Interviewer: The target is a DUF2267 domain-containing protein from Aurantimonadaceae: MSQLTDRVAAAADISPDTANQAIGHILAFMREEGDNQAVGEMISKTPGAQDSIAAAGDPSFNGGGIMALGGKLMGLGLDMGQMRTIAVEMVAEAKAAVGEETVDRAISSVPGLAQFV

The starting binder is a nanobody: QVQLVESGGGLVQAGGSLRLSCAASGFTYDPITNRWYRQAPGKEREWVAAINAHGGNTYYADSVKGRFTISRDNAKNTVYLQMNSLKPEDTAVYYCNVDMMIPRFGFIDYWGQGTQVTVSA

Modelled complex:
Amino acid sequence: MSQLTDRVAAAADISPDTANQAIGHILAFMREEGDNQAVGEMISKTPGAQDSIAAAGDPSFNGGGIMALGGKLMGLGLDMGQMRTIAVEMVAEAKAAVGEETVDRAISSVPGLAQFV
Amino acid sequence: QVQLVESGGGLVQAGGSLRLSCAASGFTYDPITNRWYRQAPGKEREWVAAINAHGGNTYYADSVKGRFTISRDNAKNTVYLQMNSLKPEDTAVYYCNVDMMIPRFGFIDYWGQGTQVTVSA
Repeated sequence: MSQLTDRVAAAADISPDTANQAIGHILAFMREEGDNQAVGEMISKTPGAQDSIAAAGDPSFNGGGIMALGGKLMGLGLDMGQMRTIAVEMVAEAKAAVGEETVDRAISSVPGLAQFV
Repeated sequence: QVQLVESGGGLVQAGGSLRLSCAASGFTYDPITNRWYRQAPGKEREWVAAINAHGGNTYYADSVKGRFTISRDNAKNTVYLQMNSLKPEDTAVYYCNVDMMIPRFGFIDYWGQGTQVTVSA
């Protein structure tokens, strides 16, 4: 398990497998909706991020937006507080890996995501 | 140009096995994730399996866990799907998919043309 996965699992009090899948869904959503360059840099330089995307399986949200993401996360058994905690910890880890400017640009490019971080 | 070519499909009886191959060419950058999808007549395309970059971790849809195995031969730039204990509901066109991150362009994915798998009762 990556440092990102372990950090998120501890912070949200969830299993590492659930954390890995949740991270994957969030990153796949950012990939689908966000700025390709900023999100791509963030994912490529954050250790464990690419594996988390693979762990989530199908990366498509079929145009359902942030509500589709929420649905997938609730399907893992997560509540709104846990989802926020996961997002906050992912952002912190990504900023440590790639810097605040790139991460802030990636987040602001994703419709609806900023309200969770 | 990037091309993905699936092969290994065919007609097989229930309980049988097939191994699908996805040969890749024309890549300048390594894939980050390789996936298999399938689409049965009249249904939406569904995800089947994934393998991360460098072949370290594999993931499967619940409907195929324990029966299908995804693998990668980096020397041949080929991804495989070993399908065992096949059932009629596995009948579909199987597609390979490759995710890549290309510097300055971001994420892009590529699809093969598909290979037909037919499982008879």

How does it sit?

Designer: Its CDR1 and CDR2 meet the target helix carrying Gln50, Asp51 and Ala54. Framework residues Tyr37 and Trp47 reach the following target loop, while CDR3 lies against the target's Arg31, Gly40 and Ile43. Numbering is sequential along each chain, without an antibody scheme. All structures and outcomes here are computed, not measured. Each variant is compared with the template, the best design so far.

Interviewer: The binder's Arg35 hydrogen-bonds to the backbone of target Gly57 and rests on target Pro59. Its Asp99 forms a salt bridge with target Arg31. Does p.Arg35Tyr + p.Asp99Glu make a better or a worse binder?

Designer: A far worse one, by prediction, with no reliable pose. Tyrosine removes a charge repulsion with target Arg31 but may lose the backbone bond, and the longer glutamate may misplace the bridge. Either could be responsible.

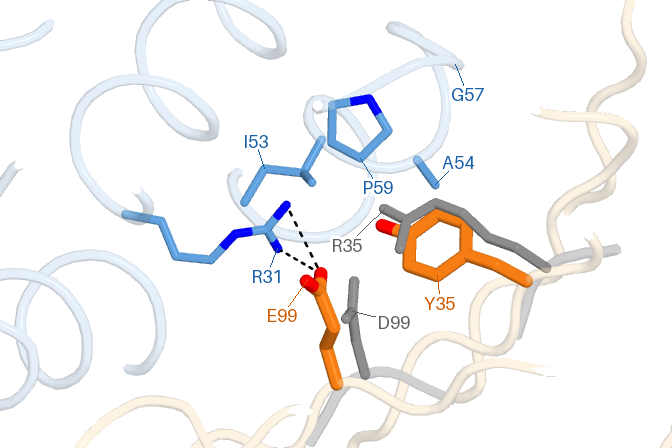
Replacements p.Arg35Tyr + p.Asp99Glu near target Arg31, Gly57 and Pro59, with old side chains gray, new ones orange and target residues blue. Throughout, dashed lines are the polar contacts of just the one model drawn; a bond that most other predictions lack is treated as absent in the text.

Interviewer: Phe105 in the binder's CDR3 grazes target Asn36. How does p.Phe105Leu affect complex formation?

Designer: It is predicted to change little. Leucine's backbone hydrogen-bonds to target Asn36, which requires no particular side chain. The ring seems dispensable in this template.

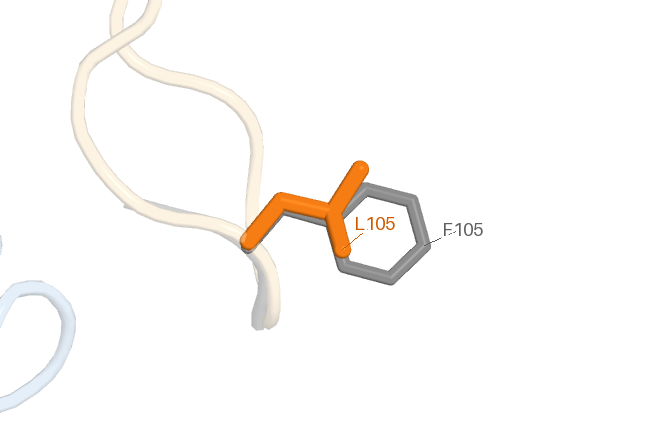
Replacement p.Phe105Leu, with no target residue near enough to draw.

Interviewer: The binder's Asp109, also in CDR3, just reaches target Arg31. Does p.Asp109Tyr make it less effective?

Designer: No, about equally effective in the model. Tyrosine hydrogen-bonds to target Arg31 and lies against it and Pro59. Those gains may only offset the lost charge attraction.

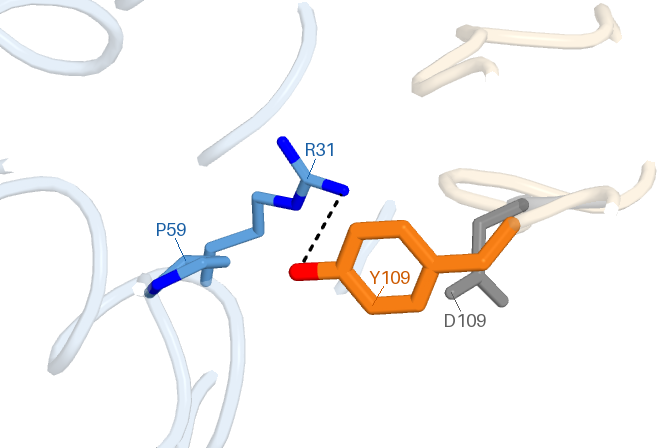
Replacement p.Asp109Tyr beside target Arg31 and Pro59.

Interviewer: Ile32 in the binder's CDR1 leans on target Gln50. Suppose I say p.Ile32His impairs recognition. True?

Designer: True, and severely, in the prediction. No dependable pose emerges. A rigid polar ring may fit poorly where an aliphatic chain sat.

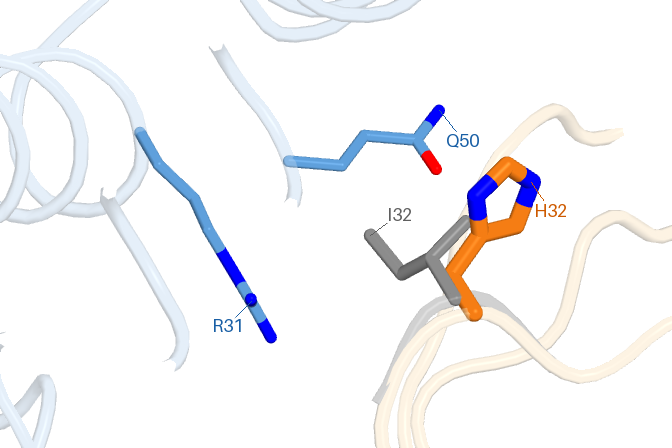
Replacement p.Ile32His, laid onto the template's pose, near target Arg31 and Gln50.

Interviewer: Next door, the binder's Thr33 sits against target Ala54. Better or worse with p.Thr33Val?

Designer: Far better, the model predicts, and this becomes the template. Valine keeps that contact, while the binder's Asn52 and Tyr59 gain packing on target Asp51, and its Tyr37 on target Asp58. Exchanging a hydroxyl for a methyl preserves the shape and probably suits the nonpolar alanine.

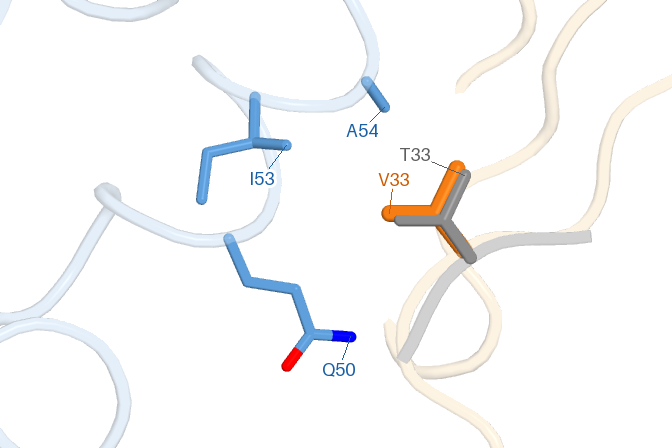
Replacement p.Thr33Val beside target Gln50, Ile53 and Ala54.

Interviewer: Tyr59 in the binder's CDR2 now hydrogen-bonds to target Asn20 and Asp51 and covers Asp51, Ala54 and Ala55. The binder's Asp109 still skims target Arg31. What does p.Tyr59Asp + p.Asp109Pro do to complex formation?

Designer: It is predicted to be strongly disfavored, without a trustworthy pose. Aspartate gives up the ring and could repel target Asp51, while proline could distort CDR3. Their effects cannot be separated.

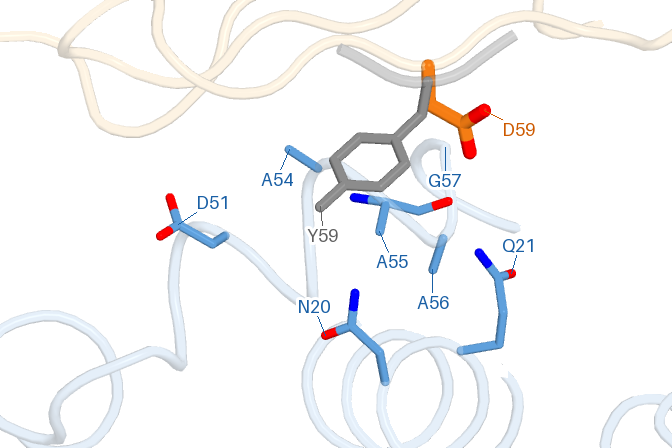
Replacement p.Tyr59Asp near target Asn20, Asp51, Ala54 and Ala55.

Interviewer: Ala50 in the binder's CDR2 lightly touches target Ala54. Is p.Ala50Tyr less effective?

Designer: Yes, much less by prediction, and the model finds no convincing placement. The light contact probably marks a tight space, too small for a ring.

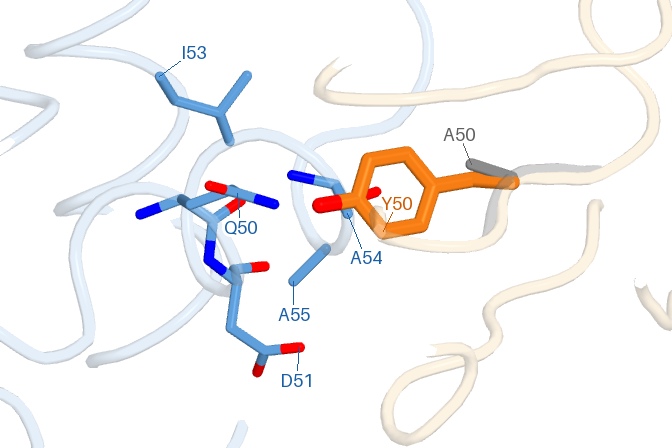
Replacement p.Ala50Tyr, laid onto the template's pose, near target Asp51, Ala54 and Ala55.

Interviewer: The binder's Val33 rests on target Ala54, and its Gly106 in CDR3 brushes target Asn36. Would p.Val33Ser + p.Gly106Arg impair recognition?

Designer: Yes, predicted recognition falls sharply. Serine hardly reaches target Ala54, arginine only brushes target Asn36, and the binder's Asn57 and Tyr59 stop packing on target Asp51. Losing valine's nonpolar bulk is a plausible cause, though arginine may contribute.

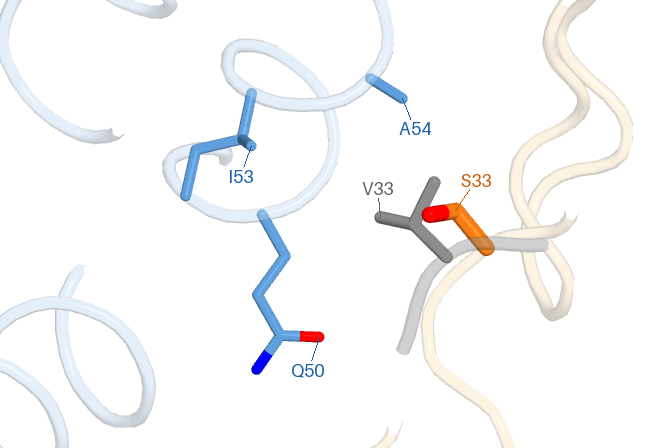
Replacement p.Val33Ser beside target Gln50, Ile53 and Ala54.

Interviewer: Take that same valine against target Ala54. Does p.Val33Tyr give a better or a worse binder?

Designer: A far worse one in the prediction, with no credible pose. Tyrosine is probably too large. Taken with threonine and serine, this suggests a snug site for a small nonpolar group.

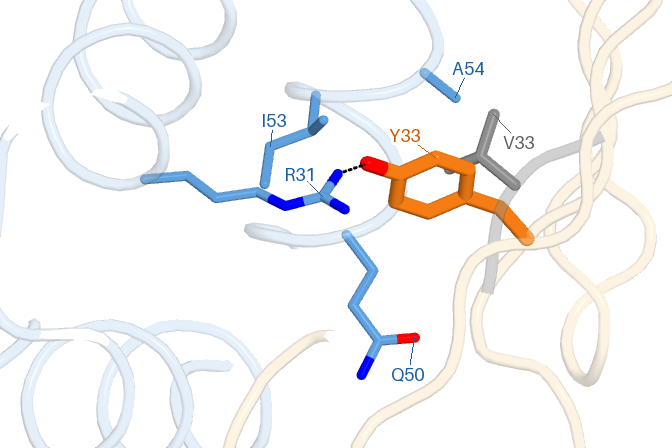
Replacement p.Val33Tyr near target Arg31, Gln50, Ile53 and Ala54.

Interviewer: The binder's Ile32 meets target Gln50 through packing and a backbone hydrogen bond. What happens to complex formation with p.Ile32Met?

Designer: It is predicted to stay about the same, so the template stands. Methionine keeps both interactions and reaches target Ile53, while the binder's Phe107 loses its hold on target Asn36. A flexible nonpolar chain apparently fits where histidine does not.

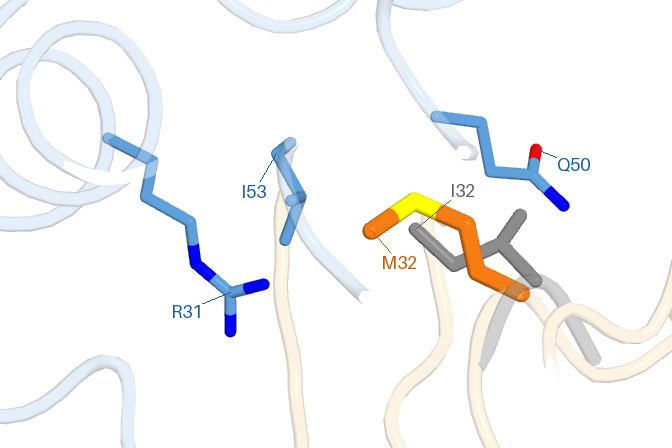
Replacement p.Ile32Met near target Arg31, Gln50 and Ile53.

Interviewer: Back to the binder's Tyr59, bonded to target Asn20 and Asp51 and lying over Ala54 and Ala55. Does p.Tyr59Lys reduce effectiveness?

Designer: Yes, greatly, in the model. Lysine makes no bridge to target Asp51, instead bonding to target Gln21 and lying along Ala55, Ala56 and Gly57. The binder's Tyr37 also loses target Asp58. Neither charge tried here appears to substitute for tyrosine's ring and hydroxyl.

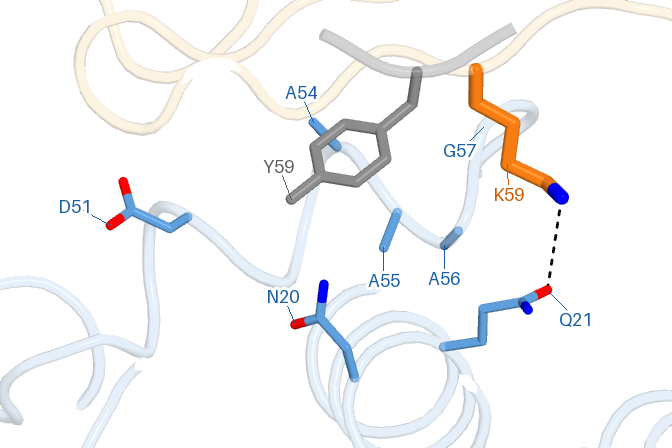
Replacement p.Tyr59Lys near target Gln21, Asp51, Ala55, Ala56 and Gly57.

Interviewer: Asn52 in the binder's CDR2 hydrogen-bonds to and nestles against target Gln50 and Asp51. True or false: p.Asn52Arg impairs recognition?

Designer: True, the predicted loss is large. Arginine forms a salt bridge with target Asp51, but asparagine's hydrogen bonds go, and the binder's Asn57 and Tyr59 lose contacts with that aspartate. The long side chain probably disrupts a network worth more than the bridge.

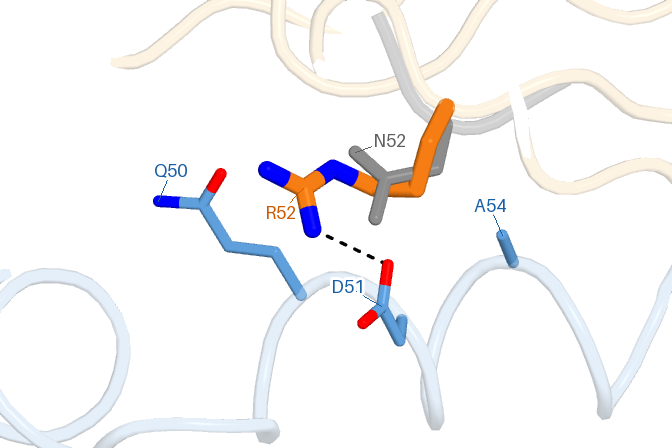
Replacement p.Asn52Arg beside target Gln50, Asp51 and Ala54.

Interviewer: The binder's Gly106 makes only glancing contact with target Asn36. Better or worse with p.Gly106Ser?

Designer: Better, by prediction, and it becomes the template. Serine only skims target Asn36 and Gln37, but the binder's Phe105 now settles on target Gly40, Glu41 and Ser44, while its Phe107 leaves target Val39. Serine may restrict the loop to a shape that positions its neighbor well.

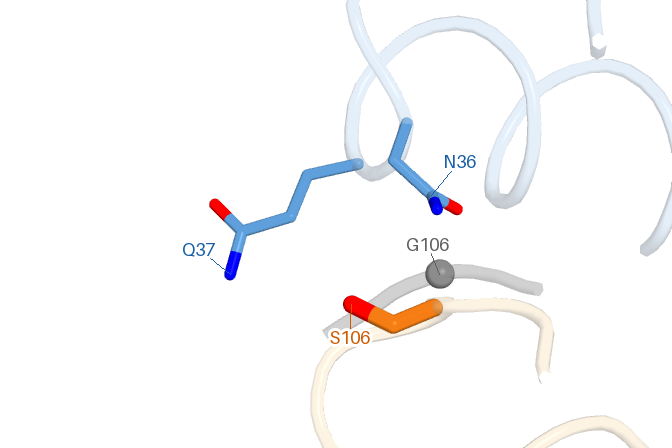
Replacement p.Gly106Ser beside target Asn36 and Gln37.

Interviewer: Arg104 in the binder's CDR3 lies against target Gln37. How does complex formation respond to p.Arg104Ile?

Designer: It is predicted to be disfavored. Isoleucine scarcely reaches target Gln37, and the binder's Tyr37 loses its hydrogen bond to target Asp58. A long, polar-tipped chain probably suits that glutamine better.

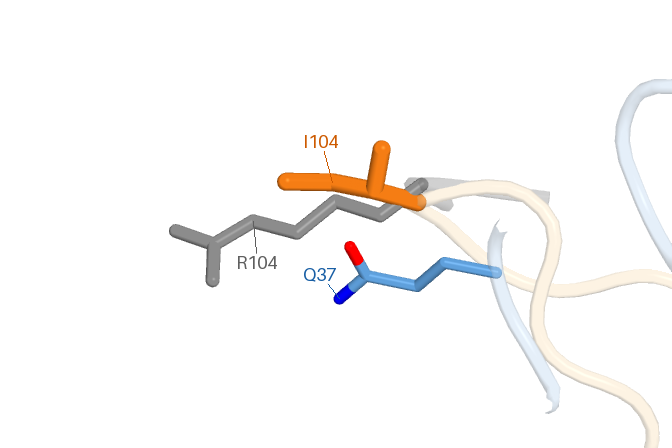
Replacement p.Arg104Ile beside target Gln37.

Interviewer: Pro31 in the binder's CDR1 hardly touches target Gln50. Is the binder less effective with p.Pro31Gly?

Designer: Yes, far less in the prediction. Glycine's contact is equally faint, but the binder's Ile32 stops packing on target Gln50 and its Tyr59 loses the bond to target Asn20. Proline's rigidity probably holds CDR1 in shape.

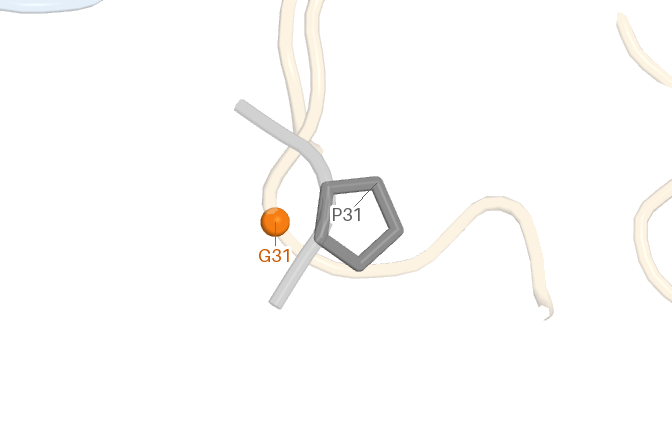
Replacement p.Pro31Gly, with no target residue close enough to show.

Interviewer: His54 in the binder's CDR2 rests against target Gln50. Would you agree that p.His54Gly impairs recognition?

Designer: Yes, predicted recognition declines. Glycine makes no lasting target contact, and the binder's Asn52 stops packing on target Asp51. Removing the ring probably loses a direct contact and loosens the loop.

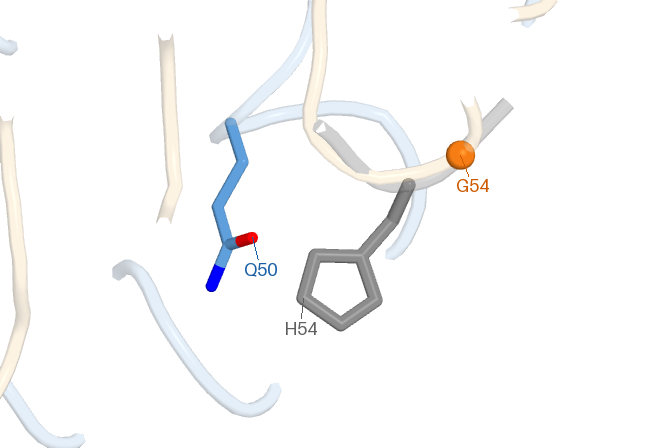
Replacement p.His54Gly near target Gln50.

Interviewer: The binder's Phe107 lies on target Arg31, Gly40 and Ile43, with a backbone hydrogen bond to target Asn36. Its Ile108 has no persistent target contact. Better or worse with p.Phe107Met + p.Ile108Val?

Designer: Better, the model predicts, and both enter the template. Methionine keeps those contacts, valine just reaches target Arg31, and the binder's Met101 gains target Ser44. A flexible chain may fit the helix more closely, but the contacts change little, and neither replacement can be credited alone.

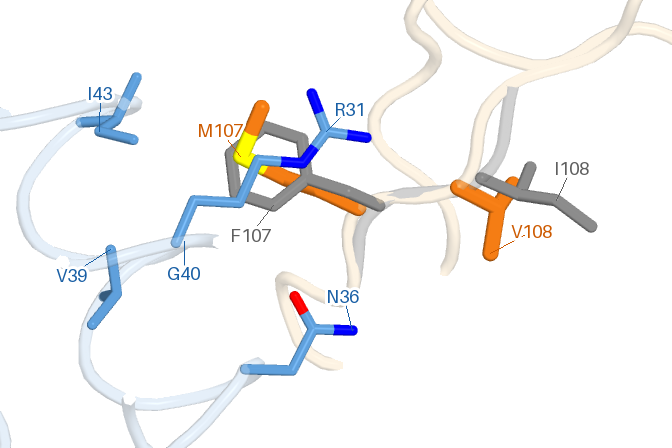
Replacements p.Phe107Met + p.Ile108Val near target Arg31, Asn36, Gly40 and Ile43.

Interviewer: The binder's His54 now hydrogen-bonds to target Gln50, and its Asp99 still pairs with target Arg31. What does p.His54Ile + p.Asp99Phe mean for complex formation?

Designer: It is predicted to be heavily disfavored. Isoleucine only grazes target Gln50, phenylalanine lies against target Arg31 and Ile53, and the binder's Met107 loses target Ile43. Nonpolar contact apparently cannot repay the lost hydrogen bond and salt bridge, though each replacement's share is unknown.

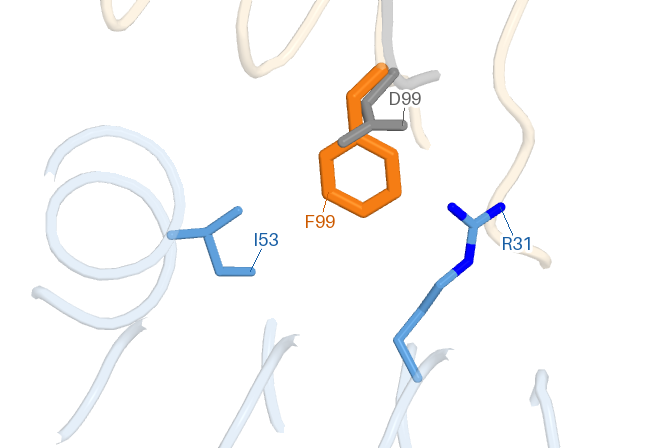
Replacement p.Asp99Phe beside target Arg31 and Ile53.

Interviewer: Which design comes out best overall?

Designer: The one carrying p.Thr33Val + p.Gly106Ser + p.Phe107Met + p.Ile108Val. Its modelled interface is confident, and it is predicted to bind far better than the start.

Its sequence is: QVQLVESGGGLVQAGGSLRLSCAASGFTYDPIVNRWYRQAPGKEREWVAAINAHGGNTYYADSVKGRFTISRDNAKNTVYLQMNSLKPEDTAVYYCNVDMMIPRFSMVDYWGQGTQVTVSA

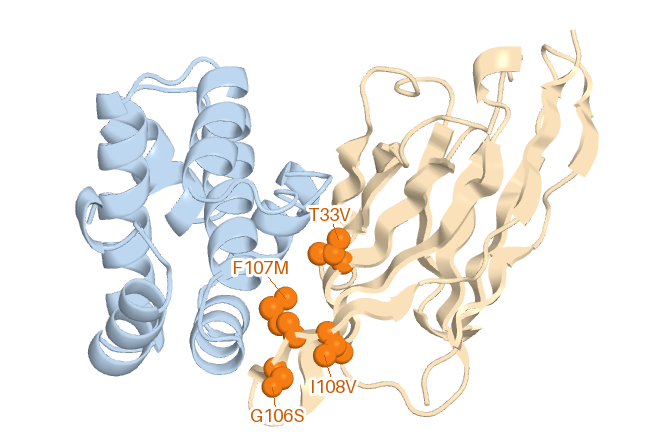
The final complex, with the target pale blue, the binder pale orange and side chains that differ from the start as orange spheres.

Interviewer: So what does this target want from a binder?

Designer: Around target Ile53 and Ala54, the predictions favor small nonpolar side chains, the binder's Val33 and Ala50. Around target Gln50 and Asp51, they favor the hydrogen bonding of binder Asn52, His54, Asn57 and Tyr59, whose ring also covers the helix. CDR1 does best with rigid Pro31 and a nonpolar chain, isoleucine or methionine, at position 32.

In CDR3, they favor Ser106, with Met101, Phe105 and Met107 spread over the target helix around Gly40, and Arg104 by target Gln37. Binder Asp99, paired with target Arg31, and binder Arg35, bonded to the target's Gly57 backbone, look worth keeping, although neither is replaced alone.

The predictions argue against large rings at binder positions 33 and 50, histidine at 32, charged replacements at 52 and 59, and glycine at 31 or 54. They favor a close fit that preserves neighboring contacts over a new bond that displaces them.